# Nanobody mutations at the helix-and-strand surface of a ferredoxin

The target is a bacterial iron-sulphur protein of the 4Fe-4S ferredoxin family, and the binder is a 115-residue nanobody. Residues are numbered sequentially along each chain, not by an antibody scheme.

Target: MRTERIVLHFPKELADKPIIVNLVKKFDLDFNILKATITPDAEGVMVLEISGEDDNFLKGIEYLKDLGVSIQPLSKDVIWLEEKCVHCGYCVSYCPTKALYRNEKTLMVGFDSQKCTACGVCIEICPYNAMEMKIFV

Starting design: QVQLVESGGALVQPGGSLRLSCAASGFTIRNELIRWYRQAPGKEREWVAGMLIFLNLISYEDSVKGRFTISRDDARNTVYLQMNSLKPEDTAVYYCNVNIGRHYWGQGTQVTVSS

Predicted structure:
């Protein structure tokens, strides 16, 4: 049993199709829609929270990809705005995976998006708004 | 250009082990669902295992569970299939696959399990 937040990009041809309901019907997956943006002249973007057993979860992902849906981690949309960062290091102690870190030699803050879990704490606590989640801006 | 290259196939005796490699280029494997398939002569291609790497989400076809293990090396952009306790029915050409707008397949690597 796992719960994950993922970003779906889907062709505009799928925007009016009941593709998400099949996650429940065919794969016994639960979901919450955290954000959906649908425009008539562009691909759709959706942030889903999906829960279920690993085998069914992977089958559900296969189903989406076979329909032409692109799957991305939500952490890919967490961005560090270096021009706003004053390198205070406040966020570093709150980052559970050390995706935000302090360089030991320069003492400047850095961000490794590959370690990020998109928990969002750094976005809430930075007084300079140096961290954003692009999909929600 | 997206490319997958399988390697590691060989002739082995029943009960033996092999490790297959799927080297990817033209994309980063971390965000993709990488799948292993196999095709025996005269039979349809069948799914063996899959991995969505950024979630460490792994699933296996029932007949290979406990014998096969999928893993990865992110630095080498490579996915592996460790095959243990091999049986004659595992004889097939093994392919890796990714779907990133369309399906991409490697050329395959031959695994033969025979005494």
């Amino acid at each position: 049993m796992r719960t994950e937040r993922i970003v779906l990009h889907f062709p505009k041809e799928l925007a009016d199709k009941p593709i998400i309901v099949n996650l429940v019907k065919k794969f016994d997956l639960d979901f919450n829609i955290l954000k959906a943006t649908i425009t008539p002249d562009a691909e759709g973007v959706m942030v889903l929270e999906i829960s279920g057993e690993d085998d069914n979860f992977l089958k559900g992902i296969e189903y989406l990809k076979d329909l032409g849906v692109s799957i991305q981690p939500l952490s890919k949309d967490v961005i560090w705005l270096e021009e706003k960062c004053v390198h205070c290091g406040y966020c570093v102690s709150y980052c559970p995976t050390k995706a935000l870190y302090r360089n030991e030699k320069t003492l400047m803050v850095g961000f490794d998006s590959q370690k990020c879990t998109a928990c969002g704490v750094c976005i809430e606590i930075c007084p300079y708004n140096a961290m954003e989640m692009k999909i929600f801006v | 250009q997206v490319q997958l290259v399988e390697s590691g196939g060989a002739l082995v005796q029943p009960g033996g082990s092999l490790r297959l490699s799927c080297a990817a280029s033209g994309f980063t494997i971390r965000n993709e669902l990488i799948r292993w398939y196999r095709q025996a002569p005269g039979k349809e291609r069948e799914w063996v295992a899959g991995m969505l790497i950024f979630l460490n989400l792994i699933s296996y076809e029932d007949s290979v569970k406990g014998r096969f293990t999928i893993s990865r090396d992110d630095a080498r952009n490579t996915v592996y299939l460790q095959m243990n306790s091999l049986k004659p029915e595992d004889t097939a050409v093994y392919y890796c696959n990714v779907n990133i707008g369309r399906h991409y397949w490697g050329q395959g690597t031959q695994v033969t399990v025979s005494s």

All structures and binding outcomes here are computed, and none has been tested by experiment.

The nanobody sits across a target helix and the neighbouring strands. Binder L33 in CDR1, with L52 and L57 in CDR2, covers the helix's hydrophobic face: target F57, L58 and I61. Binder F54 lies against target I6, I71, Q72 and P73, and binder L55 against target E4 and F57.

Polar contacts line the edge. Binder E32 pairs with target K65, binder R35 with target D66, and the binder's framework K65 with target D55. Binder S59 hydrogen-bonds to target D55, while N99 and H103 in CDR3 do so to target D66. The starting design is the first running best, and each trial mutates the running best and is compared with it.

## Trial 1: L33F+G50P

Think of L33F+G50P as a large downgrade to predicted binding. Binder L33 normally rests on target L58, I61 and E62, and G50 grazes target L58. The variant has no reliable pose. A bulkier ring may crowd the helix, or proline may strain the CDR2 backbone.

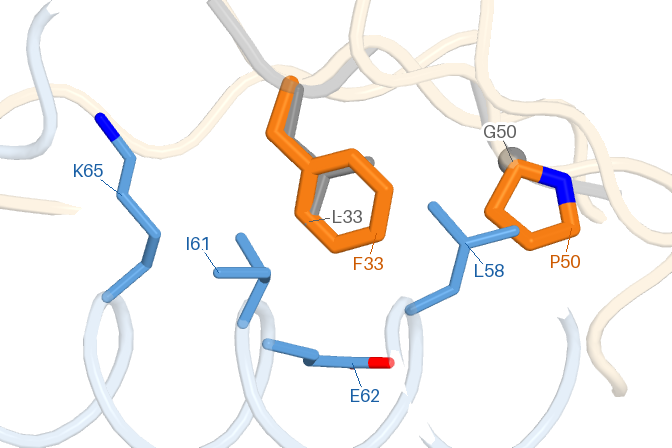
L33F+G50P near target L58, I61, E62 and K65, with old side chains gray, new ones orange and target residues blue. Only one of the repeated predictions is pictured each time, with dashes for its possible hydrogen bonds; only those that persist from model to model count as bonds in the text.

## Trial 2: R30T+N99F

Predicted engagement of the target wanes sharply with R30T+N99F. Binder position 30 gives up only a glancing touch on target Q114. Phenylalanine at 99 lies against target K65 and D66 but loses asparagine's hydrogen bonds to both, which is the likelier cost.

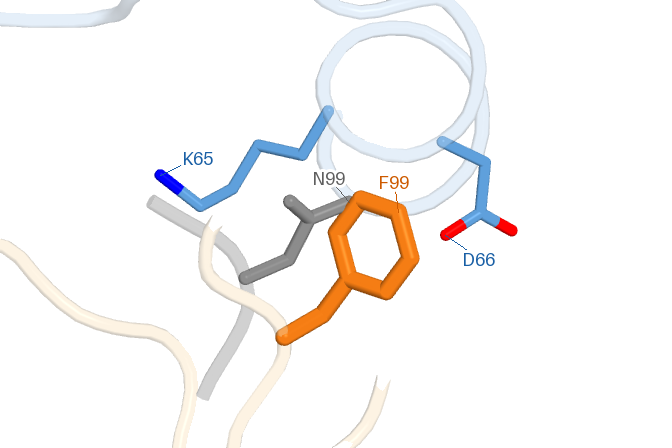
N99F beside target K65 and D66.

## Trial 3: L55V+N99W

For L55V+N99W, the predicted outcome is a large loss of affinity. The model cannot place this variant confidently. Valine shortens the side chain that reaches target E4 and F57, while tryptophan puts a large ring where a small amide bonds to target K65 and D66.

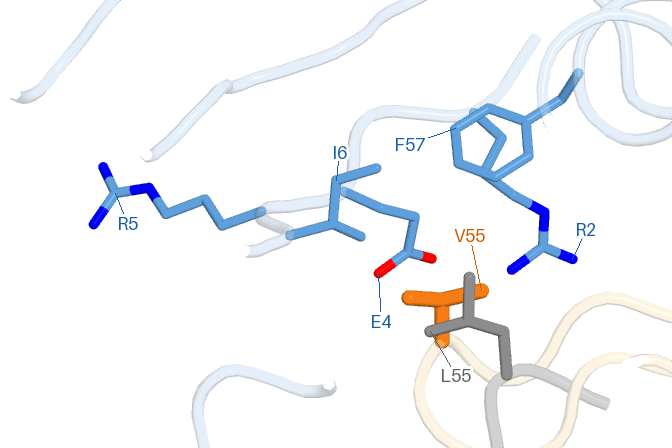
L55V with target R2, E4, I6 and F57.

## Trial 4: G50I+L57Y

If G50I+L57Y is introduced, predicted binding is impaired. Binder I50 now packs against target L58, and Y57 keeps leucine's partners, target R2, D54, F57 and L58. Binder R35 switches its salt bridge from target D66 to E62, and W47 loses its hydrogen bond to target E62. These contacts do not clearly explain the decline.

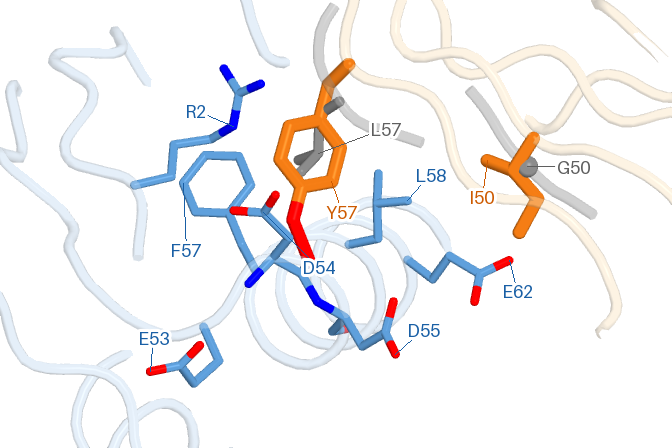
G50I+L57Y among target R2, D54, F57, L58 and E62.

## Trial 5: R30P+L52I

Think of R30P+L52I as a downgrade to modelled binding. Binder I52 adds target L58 to its contact with I61, and P30 has no steady partner. However, binder N31 leaves target P73, and F54 leaves target I6. Either mutation may shift the loops along the strands.

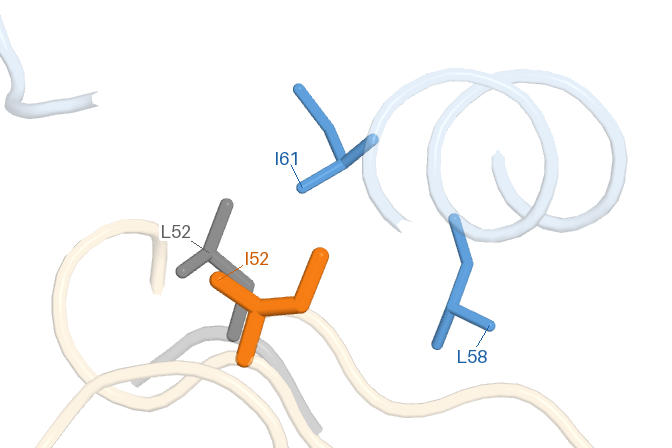
L52I against target L58 and I61.

## Trial 6: F54Y+S59I

Computed engagement falls steeply with F54Y+S59I, and no dependable pose emerges. Tyrosine adds a hydroxyl to the ring facing target I6, I71, Q72 and P73. Isoleucine removes the hydroxyl that bonds to target D55. Either could be responsible.

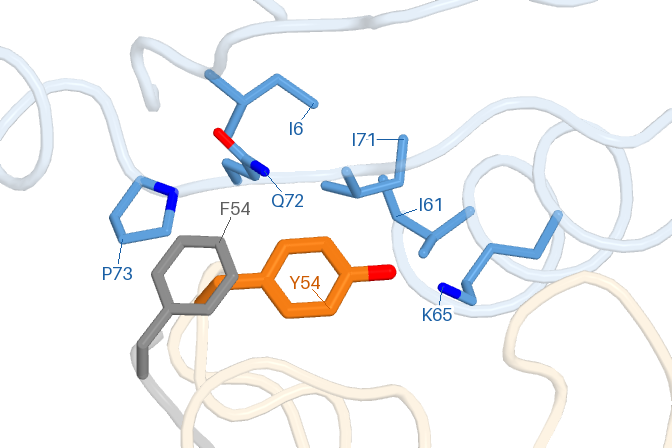
F54Y near target I6, I71, Q72 and P73, with the variant laid onto the earlier design's pose.

## Trial 7: L52F+F54Q

L52F+F54Q brings a large predicted loss of affinity. Binder F52 still contacts target I61, but Q54 keeps only target P73, giving up I6, I71 and Q72. Binder L55 also leaves target F57. A polar amide is probably a poor cover for this largely hydrophobic patch.

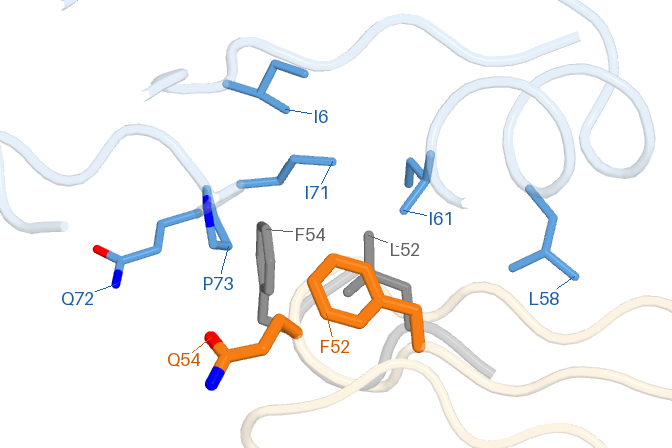
L52F+F54Q with target I6, I61, I71, Q72 and P73.

## Trial 8: L55S+N99F

With L55S+N99F, the computed verdict is severe impairment, and the binder's placement becomes uncertain. Serine offers little surface to target E4 and F57, and phenylalanine again removes the amide facing target K65 and D66.

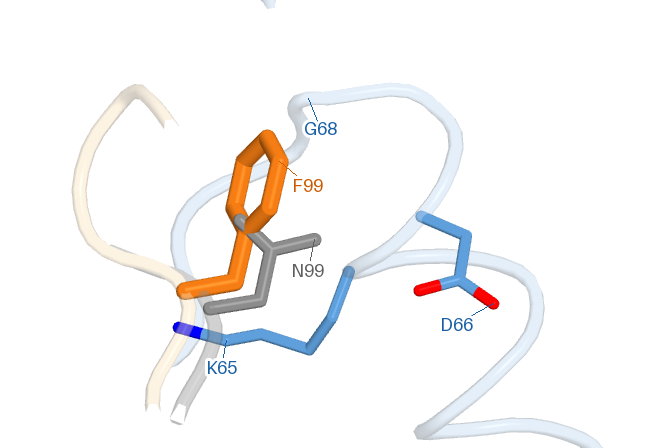
N99F near target K65, D66 and G68.

## Trial 9: F54Y+L57F

Think of F54Y+L57F as a major downgrade to expected binding. No pose is trustworthy. The added hydroxyl may not suit the patch around target I6, or a ring at binder 57 may be too large for the space beside target F57 and L58.

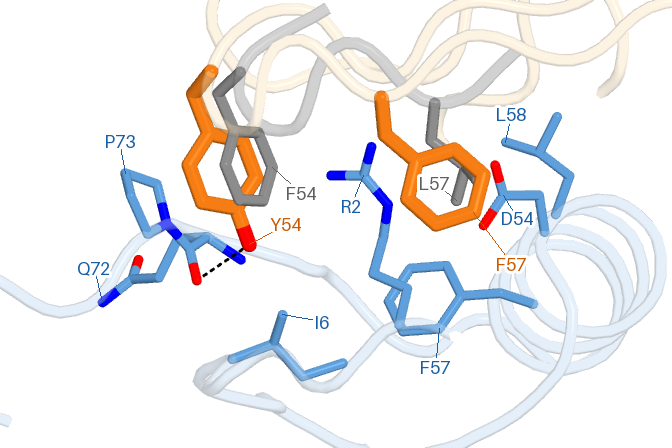
F54Y+L57F with target R2, I6, F57, L58 and P73.

## Trial 10: L33K+N99T

Modelled engagement drops far with L33K+N99T, again without a reliable pose. Lysine brings a charge to a position resting on target L58 and I61. Threonine is polar, but may be too short to reproduce asparagine's bonds to target K65 and D66.

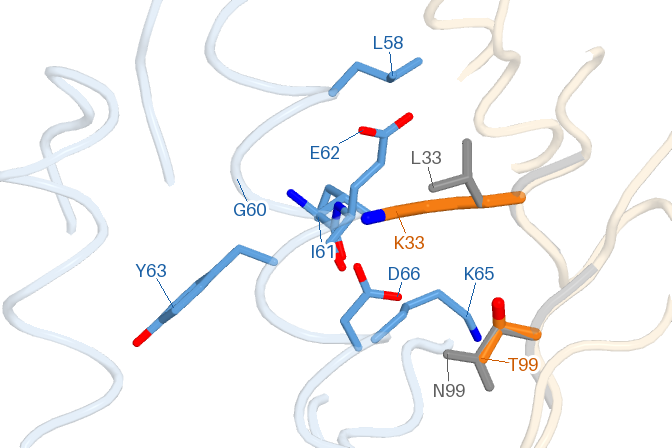
L33K+N99T near target L58, I61, K65 and D66, with the variant laid onto the earlier design's pose.

## Trial 11: S59H+N99D

For S59H+N99D, the prediction is much lower affinity, with no settled pose. Histidine may crowd target D55 and L58, where serine fits. Aspartate keeps asparagine's shape, but could be repelled by target D66 and cannot donate a side-chain hydrogen bond to it.

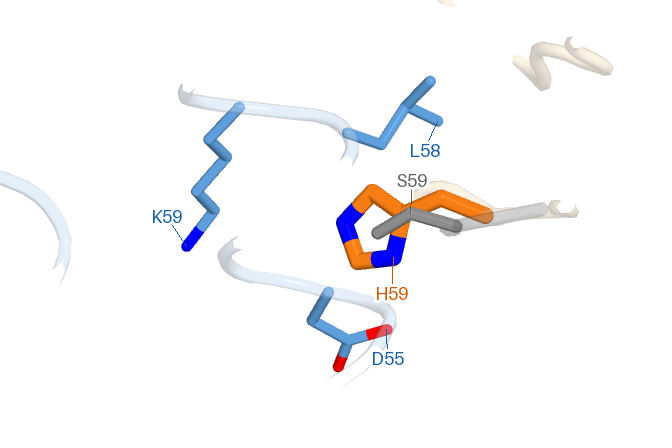
S59H beside target D55, L58 and K59.

## Trial 12: L52Y+F54I

If L52Y+F54I is introduced, predicted binding is about unchanged. Binder I54 retains only target P73, while Y52 holds target I61 and extends to P73. Binder L55 moves from target F57 toward P73 too. The new ring may compensate for the lost one. The starting design remains the running best.

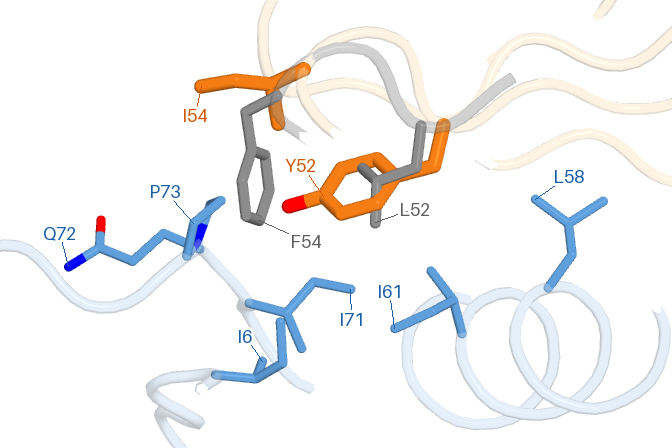
L52Y+F54I with target I6, I61, I71 and P73.

## Trial 13: L57I+I58T

Think of L57I+I58T as an upgrade to predicted binding. Binder I57 keeps the contacts with target R2, D54, F57 and L58, and T58 only brushes the helix. Binder L52 now reaches target I71, suggesting a snugger seat for CDR2. The R35 switch and lost W47 bond of trial 4 recur, so they do not alone decide the outcome. Both mutations are carried forward as the new running best.

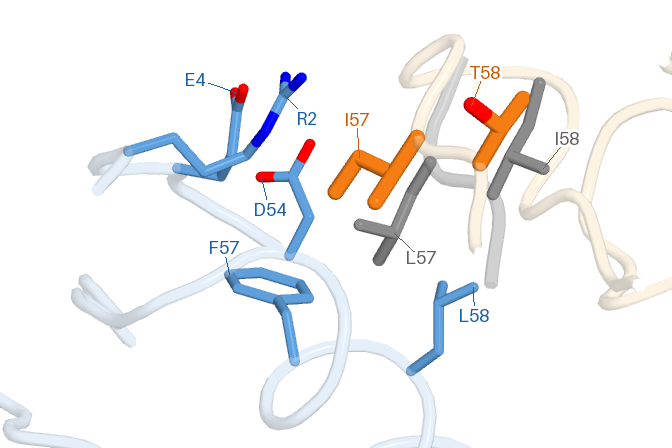
L57I+I58T with target R2, D54, F57 and L58.

## Trial 14: R35N+G50S

Predicted engagement intensifies with R35N+G50S. Binder N35 gives up arginine's salt bridge and only grazes target E62, while S50, like glycine, just brushes target L58. Relative to the running best, binder L33 gains contact with target I61 and K65. Removing the long arginine may let the helix settle closer, though the two effects cannot be separated. Both mutations join the running best.

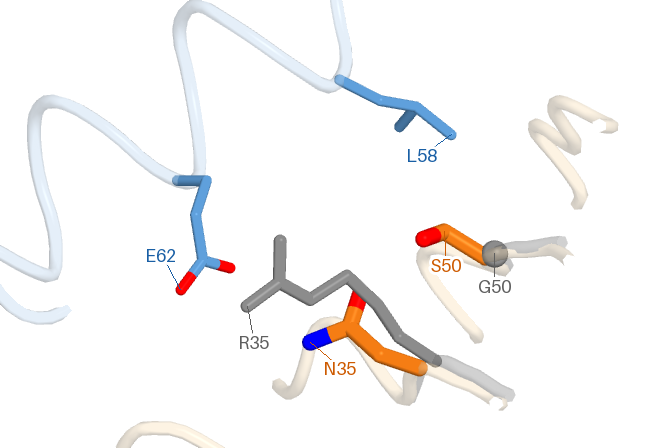
R35N+G50S near target L58 and E62.

## Trial 15: N31L+F54I

N31L+F54I gives a large computed loss of affinity. Binder position 31 trades target Q72 for P73, and I54 again keeps only target P73. Binder L52 loses target I71, and N99 loses a hydrogen bond that the running best makes to target E62. Unlike trial 12, there is no ring at binder 52 that might compensate.

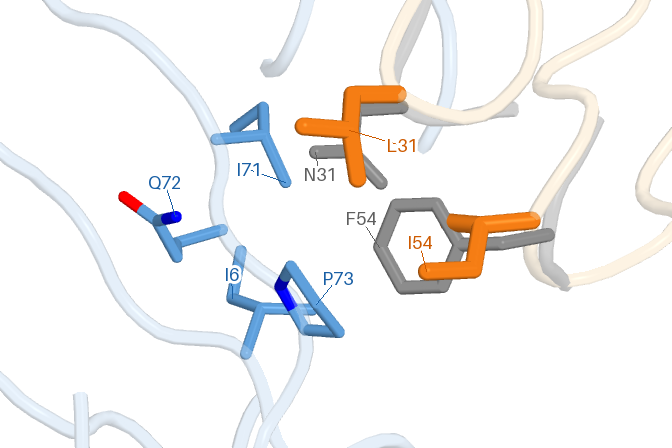
N31L+F54I with target I6, I71, Q72 and P73.

## Trial 16: L55P+I57L

With L55P+I57L, the modelled verdict is strong impairment. Both binder positions keep their partners, including target F57. Yet binder L33 loses target L58 and I61, and L52 loses target I71. Proline's rigidity or the return to leucine may tilt the binder off the helix.

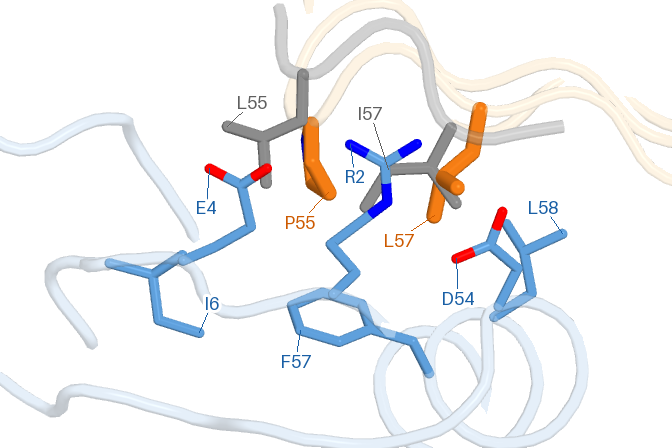
L55P+I57L among target R2, E4, D54, F57 and L58.

## Trial 17: L33R+N35L

Think of L33R+N35L as a steep downgrade to predicted binding. The pose is unresolved. Arginine introduces charge where leucine covers target L58 and I61, and leucine at binder 35 puts a nonpolar group near acidic target E62. Both are plausible mismatches.

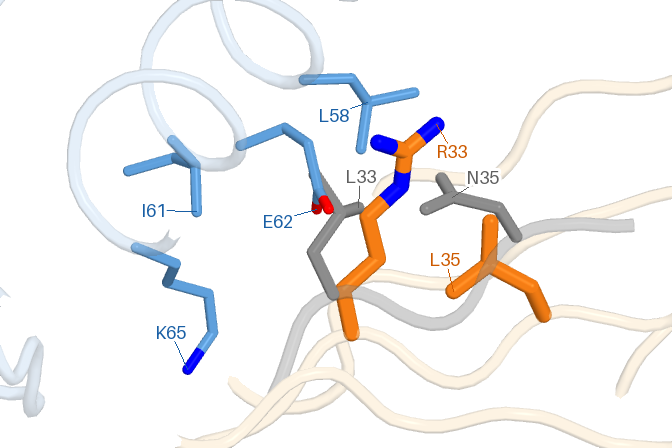
L33R+N35L with target L58, I61, E62 and K65.

## Trial 18: L55F+N99H

Expected engagement wanes greatly with L55F+N99H. Binder F55 leaves target F57 for I6 and P73, keeping E4 and adding a backbone bond to R2. Binder H99 still bonds to target K65 and D66, but not E62. Binder L33, L52 and F54 lose target I61, I71 and I6 respectively, so the new contacts seem to displace more useful ones.

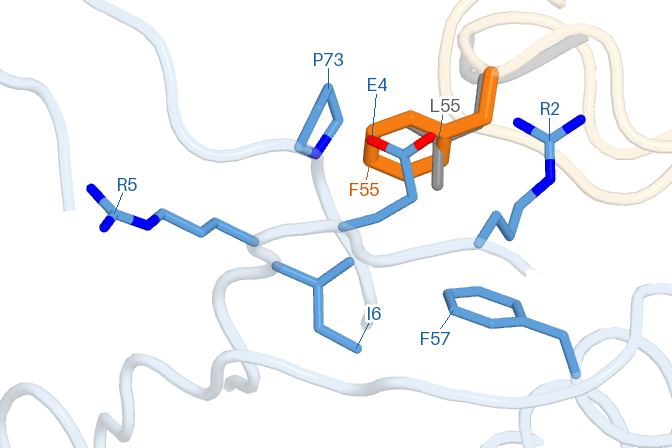
L55F with target R2, E4, I6, F57 and P73.

## The final design

The overall best is the trial 14 design, R35N+G50S+L57I+I58T. Its modelled interface is confident, and its predicted binding is far better than the start's.

Final design: QVQLVESGGALVQPGGSLRLSCAASGFTIRNELINWYRQAPGKEREWVASMLIFLNITSYEDSVKGRFTISRDDARNTVYLQMNSLKPEDTAVYYCNVNIGRHYWGQGTQVTVSS

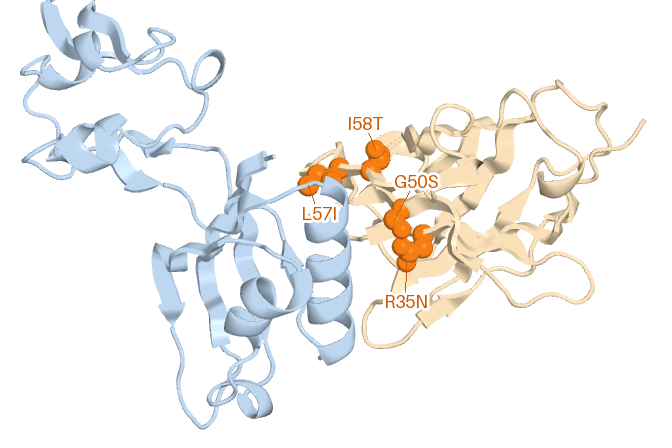
The final complex, with the target pale blue, the binder pale orange and side chains that differ from the start as orange spheres.

## What this target wants from a binder

The predictions favor aliphatic side chains along the target helix: binder L33 on target L58 and I61, L52 bridging target I61 and I71, L55 on target F57, and I57 between target F57 and L58. Phenylalanine at binder 54 covers target I6, I71, Q72 and P73. Its replacement is tolerated only in the pair L52Y+F54I.

At the rim, they favor binder N99 bonding to target E62, K65 and D66, supported by H103. Binder S59 and framework K65 hold target D55, and binder E32 pairs with target K65. Modest polar residues at binder 35, 50 and 58 are accommodated, and the R35 salt bridge is dispensable.

Because every mutation comes paired, the cautions are provisional. The predictions argue against charge or a ring at binder 33, rings at 57, bulk at 59, proline at 30, 50 or 55, and the tested replacements for L55 and N99. A new contact is worth little if the hydrophobic patch loosens to make it.